Fitting a minibinder to a response regulator

This site on a response regulator from Actinomycetota poses a problem of mixed chemistry. Its helices display leucines and isoleucines right beside acidic side chains, so a binder has to cover oily surface while accommodating charges that prefer water.

The target sequence: MKVLICDDESDIRLLYRTAFEQHGADVVVTKNGDECVQVAADDQPDMVILDLMMPIRDGFSTLAELHGRWPSTIVYIVSAFASPENFMRSRALGAKACYDKIDFLGRIPTLIESGTAA

The starting minibinder, 80 residues long: DKFLSFLFKNFDEEMLYRIKSRTKKKVKGDKKKSKKVNLFFDNLSVLLKIYKKNKSDDEITDAIIRFFKKLFRKFLKSFQ

This is the structural model for those sequences.
């Protein structure tokens, strides 16, 4: 399974990557939305973990492009502050689900299992 | 924090299981608090696994400590 992590916080990239790799995933990390789309085009990941609040290009714009160009790629949104409005907008743009950034780490084992079973 | 590193070094999976079980008993019958307890311990379990395989990596262990502080503060706020 190929996982792309797009998040501007170095701790998040490091911990998410380490957790995914410990469960057998191949991981690439990026730190802004333009890099995120570029890597998705080059590597065509199975799953993208996408931060809404990134510099240069915001997460909503990035999500819309990822879903529009590669609709079979699963995109999970993570946010430091989850709001119903942001979750609804993310789902409308094609996100599979949205998570609080702190709560997401503990879900990684089950997301890998779901991704392989899908 | 050297204190938090000391705690991670001395916690094992059995201690974590016992603490989770006691906490779950305290919130029995409250679905919202029970869900928050499950989330907290799921996150902590993943952090502990990362720590155990990366004890000598200062970058990873420092990131674990910073993340745990956020996780713990969030958990305490849910029980106010």
């Amino acid at each position: 399974m190929k996982v792309l992590i797009c998040d501007d916080e170095s701790d998040i990239r490091l911990l998410y990557r380490t957790a995914f790799e410990q469960h057998g995933a191949d991981v690439v990390v990026t730190k802004n939305g333009d890099e995120c789309v570029q890597v998705a085009a080059d590597d065509q990941p199975d799953m993208v973990i996408l931060d809404l609040m990134m510099p240069i290009r915001d997460g909503f714009s990035t999500l819309a492009e990822l879903h529009g160009r590669w609709p079979s790629t699963i995109v999970y949104i993570v946010s430091a502050f989850a709001s119903p409005e942001n979750f609804m907008r993310s789902r409308a743009l094609g996100a599979k689900a949205c998570y609080d950034k702190i709560d997401f780490l503990g879900r990684i084992p089950t997301l890998i299992e779901s991704g392989t079973a899908a | 924090d050297k204190f938090l590193s000391f705690l991670f070094k001395n916690f094992d999976e059995e201690m974590l299981y016992r603490i989770k079980s006691r906490t779950k008993k305290k919130v029995k019958g409250d679905k919202k608090k029970s869900k928050k307890v499950n989330l907290f311990f799921d996150n902590l379990s993943v952090l502990l696994k990362i720590y155990k395989k990366n004890k000598s990596d200062d970058e990873i262990t420092d990131a674990i400590i910073r993340f745990f502080k956020k996780l713990f503060r969030k958990f305490l706020k849910s029980f106010q």

The binder meets the site with its third and fourth helices. All structures and outcomes here are computed predictions, not measurements. Each round makes replacements in the working design, meaning the best binder so far. Residues belong to the binder unless marked as the target's.

Is the variant with K49E, I50N, K53E and E59Q better, worse or the same? Far worse, by prediction. Ile50 originally nestles against target Leu15, Thr18 and Ala19, the two lysines lie by target Gln22, and Glu59 rests on target Leu14. The variant cannot be placed reliably, so its contacts are unknown. Polar asparagine plausibly suits that oily patch poorly, and the starting design stays.

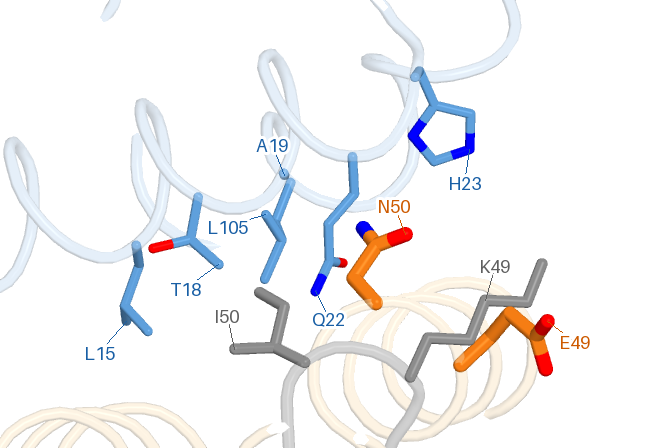
I50N and K49E near target Leu15, Thr18, Ala19 and Gln22, with old side chains gray, new ones orange and target residues blue. Dashes in these pictures mark polar contacts in a single prediction; a bond that most other predictions lack is treated as absent in the text.

I50M, A63G, R66K and F67I: keep or toss? Either, as predicted binding is about the same, so the working design stands. Met50 trades target Leu15 for Leu105, and Lys66 preserves the salt bridge to target Asp11. Gly63 loses most of alanine's contact. Phe67 spans target Ile12, Leu15, Ile102 and Leu105, while Ile67 keeps only Leu105. Retaining the charge and hydrophobic character may cushion these losses.

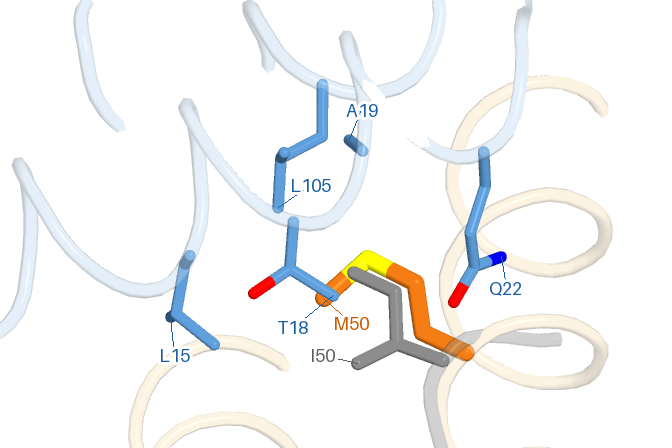
I50M beside target Leu15, Thr18, Ala19 and Leu105.

Do I60L and R66F damage the interface? Yes, predicted binding suffers, and both are dropped. Leu60 keeps target Leu14 and adds Thr18, but uncharged Phe66 cannot pair with target Asp11. That lost salt bridge is the likelier cause, even though Lys74 gains one with target Asp100.

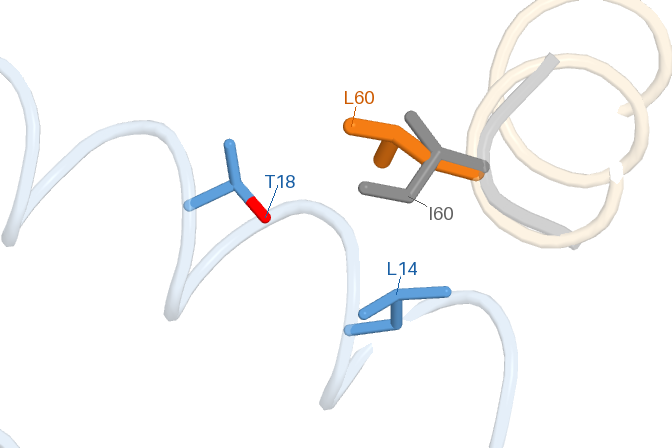
I60L beside target Leu14 and Thr18.

Do I50Y and K74P make a weaker binder? Yes, it is predicted to be weaker, so neither stays. Bulky Tyr50 gives up target Leu15 and Thr18 while gaining Leu105. Pro74 loses lysine's contact with target Ile102 and its salt bridge to target Asp103. Proline also disrupts helices, so either replacement could be responsible.

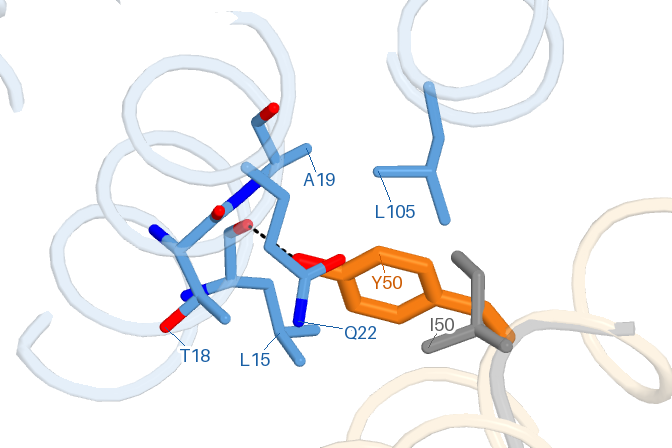
I50Y near target Leu15, Thr18, Ala19 and Leu105, with the old binder overlaid on the new pose.

Which way does affinity move with V46I, E59T, A63G and K70R? Downward, in the prediction. Ile46 adds target Gly106, and Arg70 forms a salt bridge with target Glu9. However, the shorter Thr59 and Gly63 loosen contact with target Leu14, Asp11 and Leu15, which may outweigh the gains. The set is discarded.

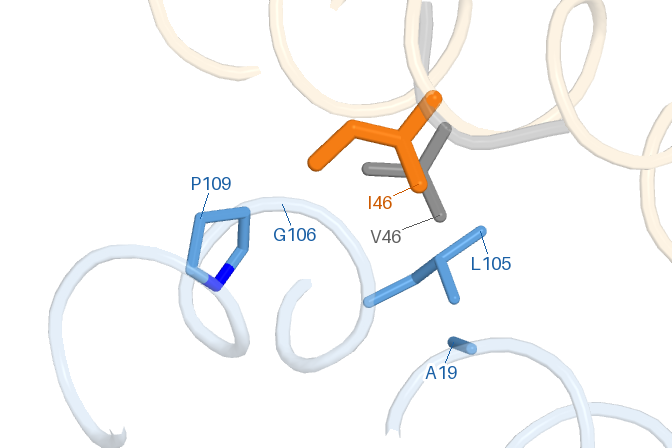
V46I beside target Leu105, Gly106 and Pro109.

Where do L44F, K49G, K70R and F79M belong: stronger binder, weaker binder or no change? Stronger, as modelled, and all four enter the working design. Arg70 keeps lysine's contact with target Ile102 and reaches the negative charge of target Glu9, while Asn54 gains a hydrogen bond to target Gln22. Positions 44 and 79 make no lasting target contact, and 49 only skims it. The new polar contacts may help, but no replacement is tested alone.

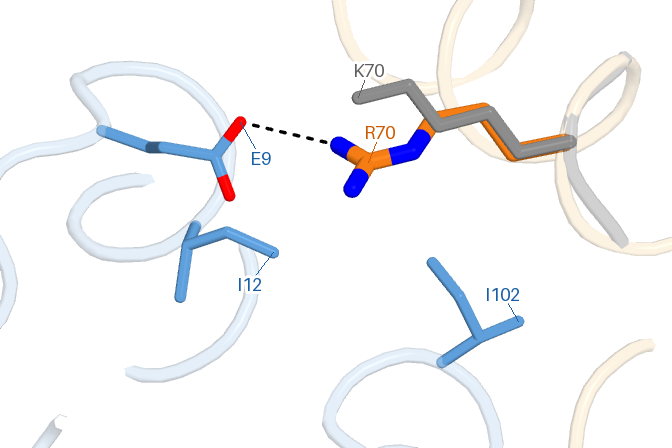
K70R beside target Glu9, Ile12 and Ile102.

Is the variant with L39Y, N43K, E59D and I60L better, worse or the same? It is computed to be far worse and is set aside. Tyr39 and Lys43 both meet target Asp103, but lysine lacks asparagine's hydrogen bond to the backbone of target Gly106. Shorter Asp59 nearly loses target Leu14. Those losses may matter more than Leu60 reaching target Thr18.

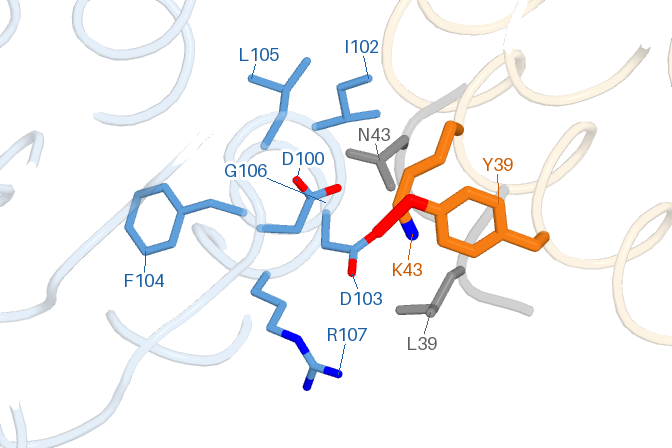
N43K and L39Y near target Asp103, Gly106 and Arg107.

N54H, A63L, I64V and R70I: keep or toss? Either, since expected binding hardly changes, and none is carried forward. His54 swaps the hydrogen bond to target Gln22 for contact with target Thr18, Leu63 adds target Leu14, and position 64 remains marginal. Ile70 holds target Ile102 but loses the bridge to target Glu9, suggesting that this bridge is dispensable or can be compensated.

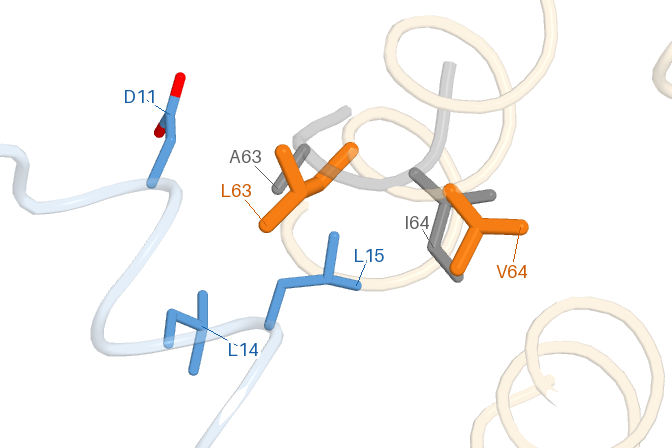
A63L and I64V near target Asp11, Leu14 and Leu15.

Do L39I, D58P and I64V damage the interface? No, binding is predicted to benefit, and all three are kept. Ile39 settles against target Asp103, which leucine only brushes, and Asn43 gains hydrogen bonds to the backbone of target Asp103 and Leu105. Val64 still just grazes target Leu15. Pro58 makes no steady contact, though proline can suit the start of a helix. The credit remains shared.

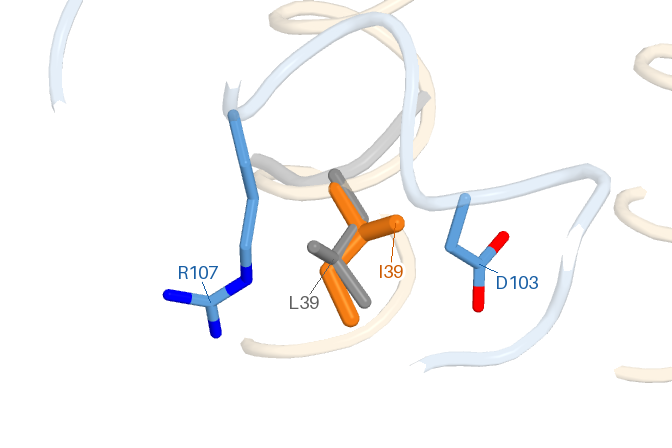
L39I beside target Asp103 and Arg107.

Do K53Q, A63L and R66Y make a weaker binder? Yes, weaker by prediction, so the working design stands. Gln53 stays against target Gln22 and Leu63 adds target Leu14, but Tyr66 abandons the salt bridge to target Asp11. Arg70 also loses target Glu9. Again, a positive charge at 66 appears useful.

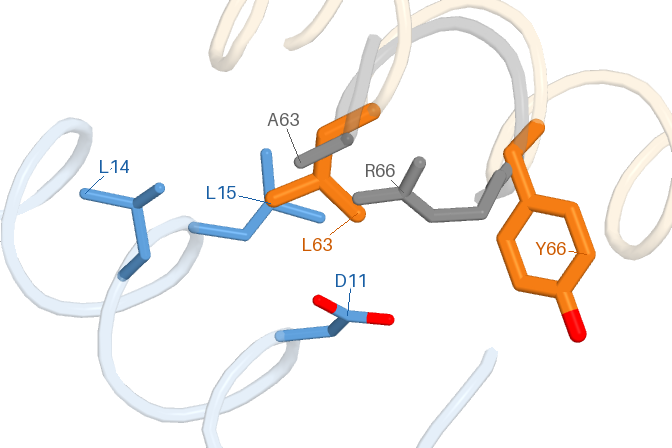
A63L and R66Y near target Asp11, Leu14 and Leu15.

Which way does affinity move with E59G, A63G, F67Y and R70E? Sharply downward, as computed, and the set is dropped. The glycines surrender most contact with target Leu14 and Leu15. Glu70 replaces the bridge to target Glu9 with a like charge, probably causing repulsion. Tyr67 keeps the ring's contacts and adds hydrogen bonds to the backbone of target Lys101 and Ile102, yet burying its hydroxyl may carry a cost.

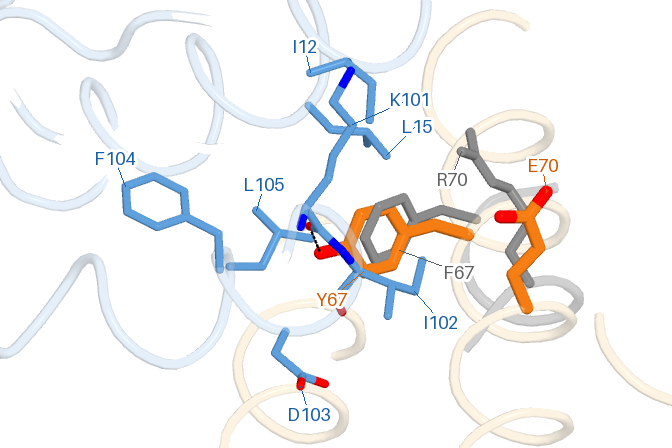
F67Y and R70E near target Ile12, Leu15, Lys101 and Ile102.

Which bin fits I60T and L71A: stronger, weaker or no change? Essentially no predicted change, so neither is adopted. The smaller side chains almost lose target Leu14 and Ile102, respectively, while Asn43 shifts backbone bonding from target Asp103 and Leu105 to Ile102. Bulk at 60 and 71 seems optional.

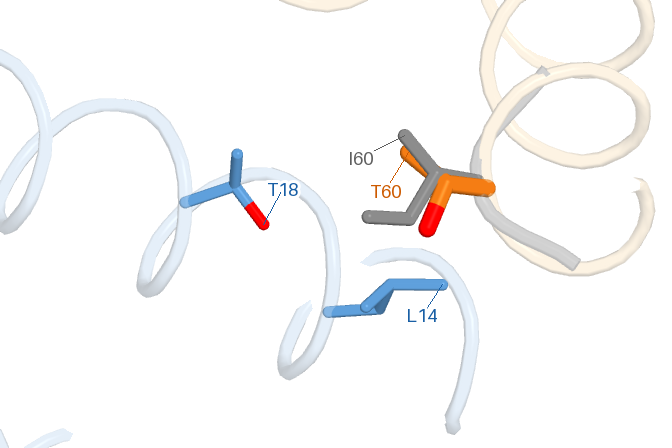
I60T beside target Leu14 and Thr18.

Is the variant with K9A and D42S better, worse or the same? Better, by prediction, and it becomes the working design. Position 9 has no steady target contact, and Ser42 lies against target Gly106 just as aspartate does. The contacts do not explain the gain, though removing a negative charge near an acidic surface could help.

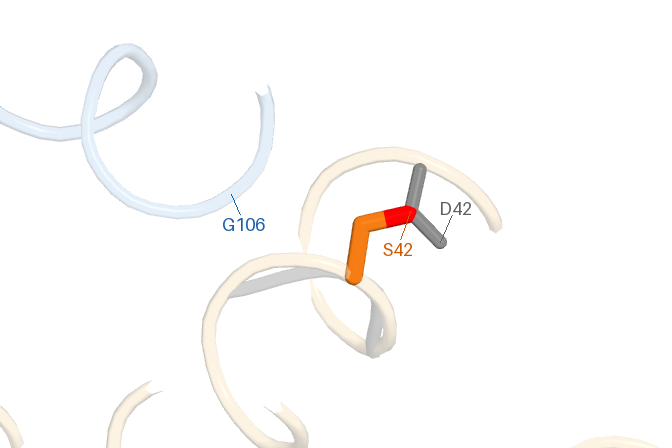
D42S beside target Gly106.

S42D and T61V: keep or toss? Toss, because modelled binding worsens. Asp42 still meets target Gly106, and position 61 makes no lasting contact before or after. The reversal supports a preference for serine at 42, although T61V could contribute.

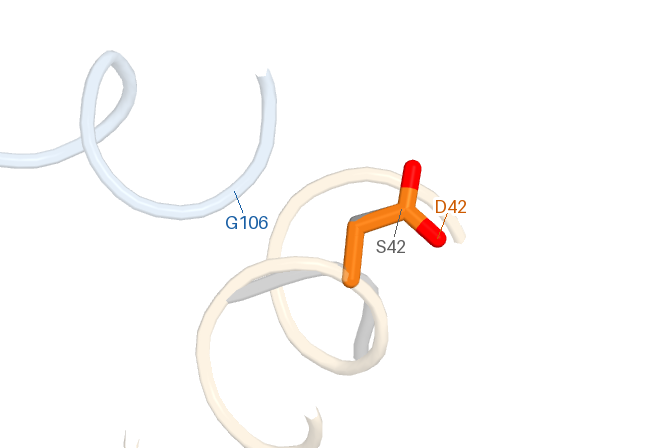
S42D beside target Gly106.

Do F67Y and L71E damage the interface? Yes, predicted binding suffers greatly, and both are rejected. Tyr67 loses target Ile102, and Glu71 barely reaches that residue. Since alanine is tolerated at 71, the likelier problem is adding a charge and a hydroxyl beside hydrophobic surface.

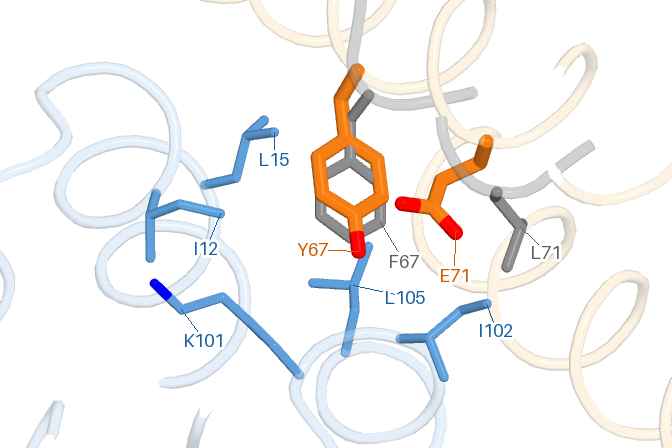
F67Y and L71E near target Ile12, Leu15, Ile102 and Leu105.

Do K2I, I60T and L71A make a weaker binder? No, expected binding is about unchanged, and the working design stays. Position 2 remains off the interface, while Thr60 and Ala71 again loosen contact with target Leu14 and Ile102 at little apparent cost.

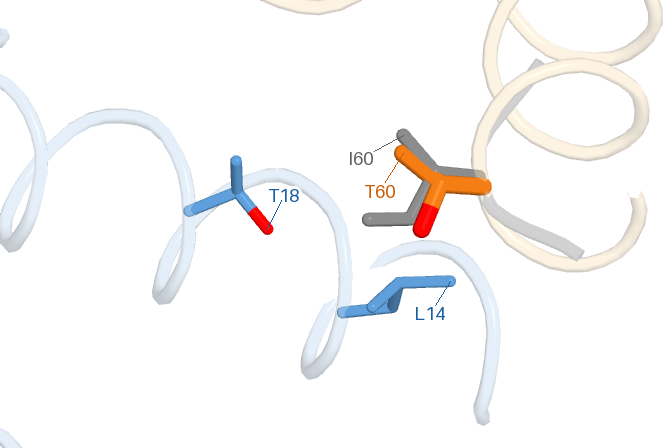
I60T with target Leu14 and Thr18.

Which way does affinity move with I39V and F67S? Downward, as predicted, so neither is kept. Val39 retains target Asp103, but small, polar Ser67 loses target Ile12 and Ile102 and only grazes Leu15 and Leu105. Uncovering that oily cluster is the probable cause.

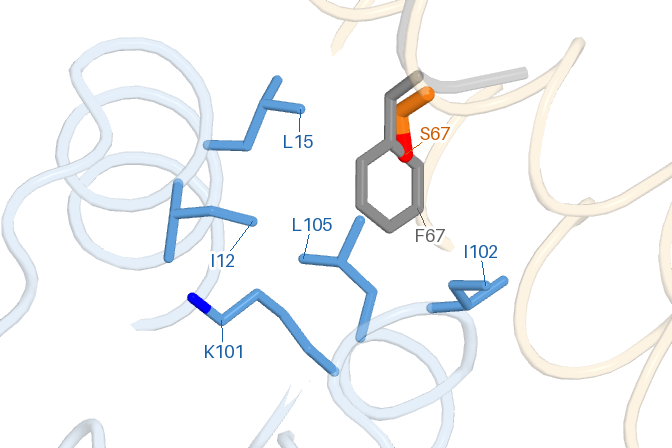
F67S near target Ile12, Leu15, Ile102 and Leu105.

The best design overall carries K9A, L39I, D42S, L44F, K49G, D58P, I64V, K70R and F79M. It is predicted to bind far better than the start, with a confidently modelled interface.

Its sequence: DKFLSFLFANFDEEMLYRIKSRTKKKVKGDKKKSKKVNIFFSNFSVLLGIYKKNKSDPEITDAVIRFFKRLFRKFLKSMQ

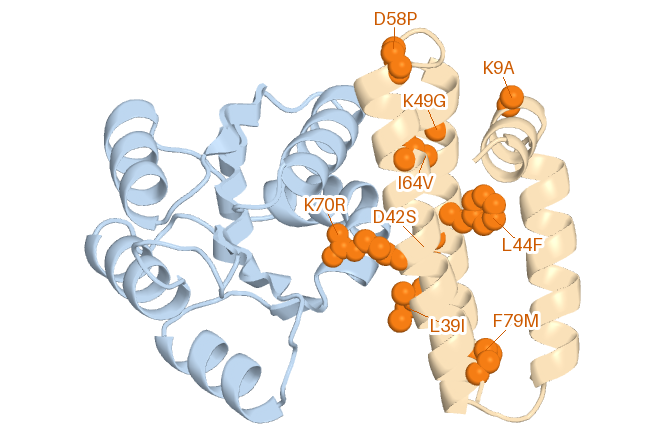
The final complex, with the target pale blue, the binder pale orange and side chains that differ from the start as orange spheres.

For this target, the predictions favor a hydrophobic center, with Phe67 over target Ile12, Leu15, Ile102 and Leu105, isoleucine or methionine at 50, and Val46 and Leu47 against target Leu105. Around it they favor positive charges facing the acids, most clearly arginine or lysine at 66 for target Asp11, and less certainly Lys74 for target Asp103 and Arg70 for target Glu9. Along the third helix they favor Ile39, a neutral serine at 42 and Asn43 bonding to the target backbone.

Positions 60 and 71 tolerate smaller side chains. The predictions argue against polar residues at 50 or 67, aromatics at 66, acids at 42, 70 or 71, and proline at 74. Every variant that replaces Glu59 also fares worse. Because the replacements always come in groups, each of these preferences is an inference.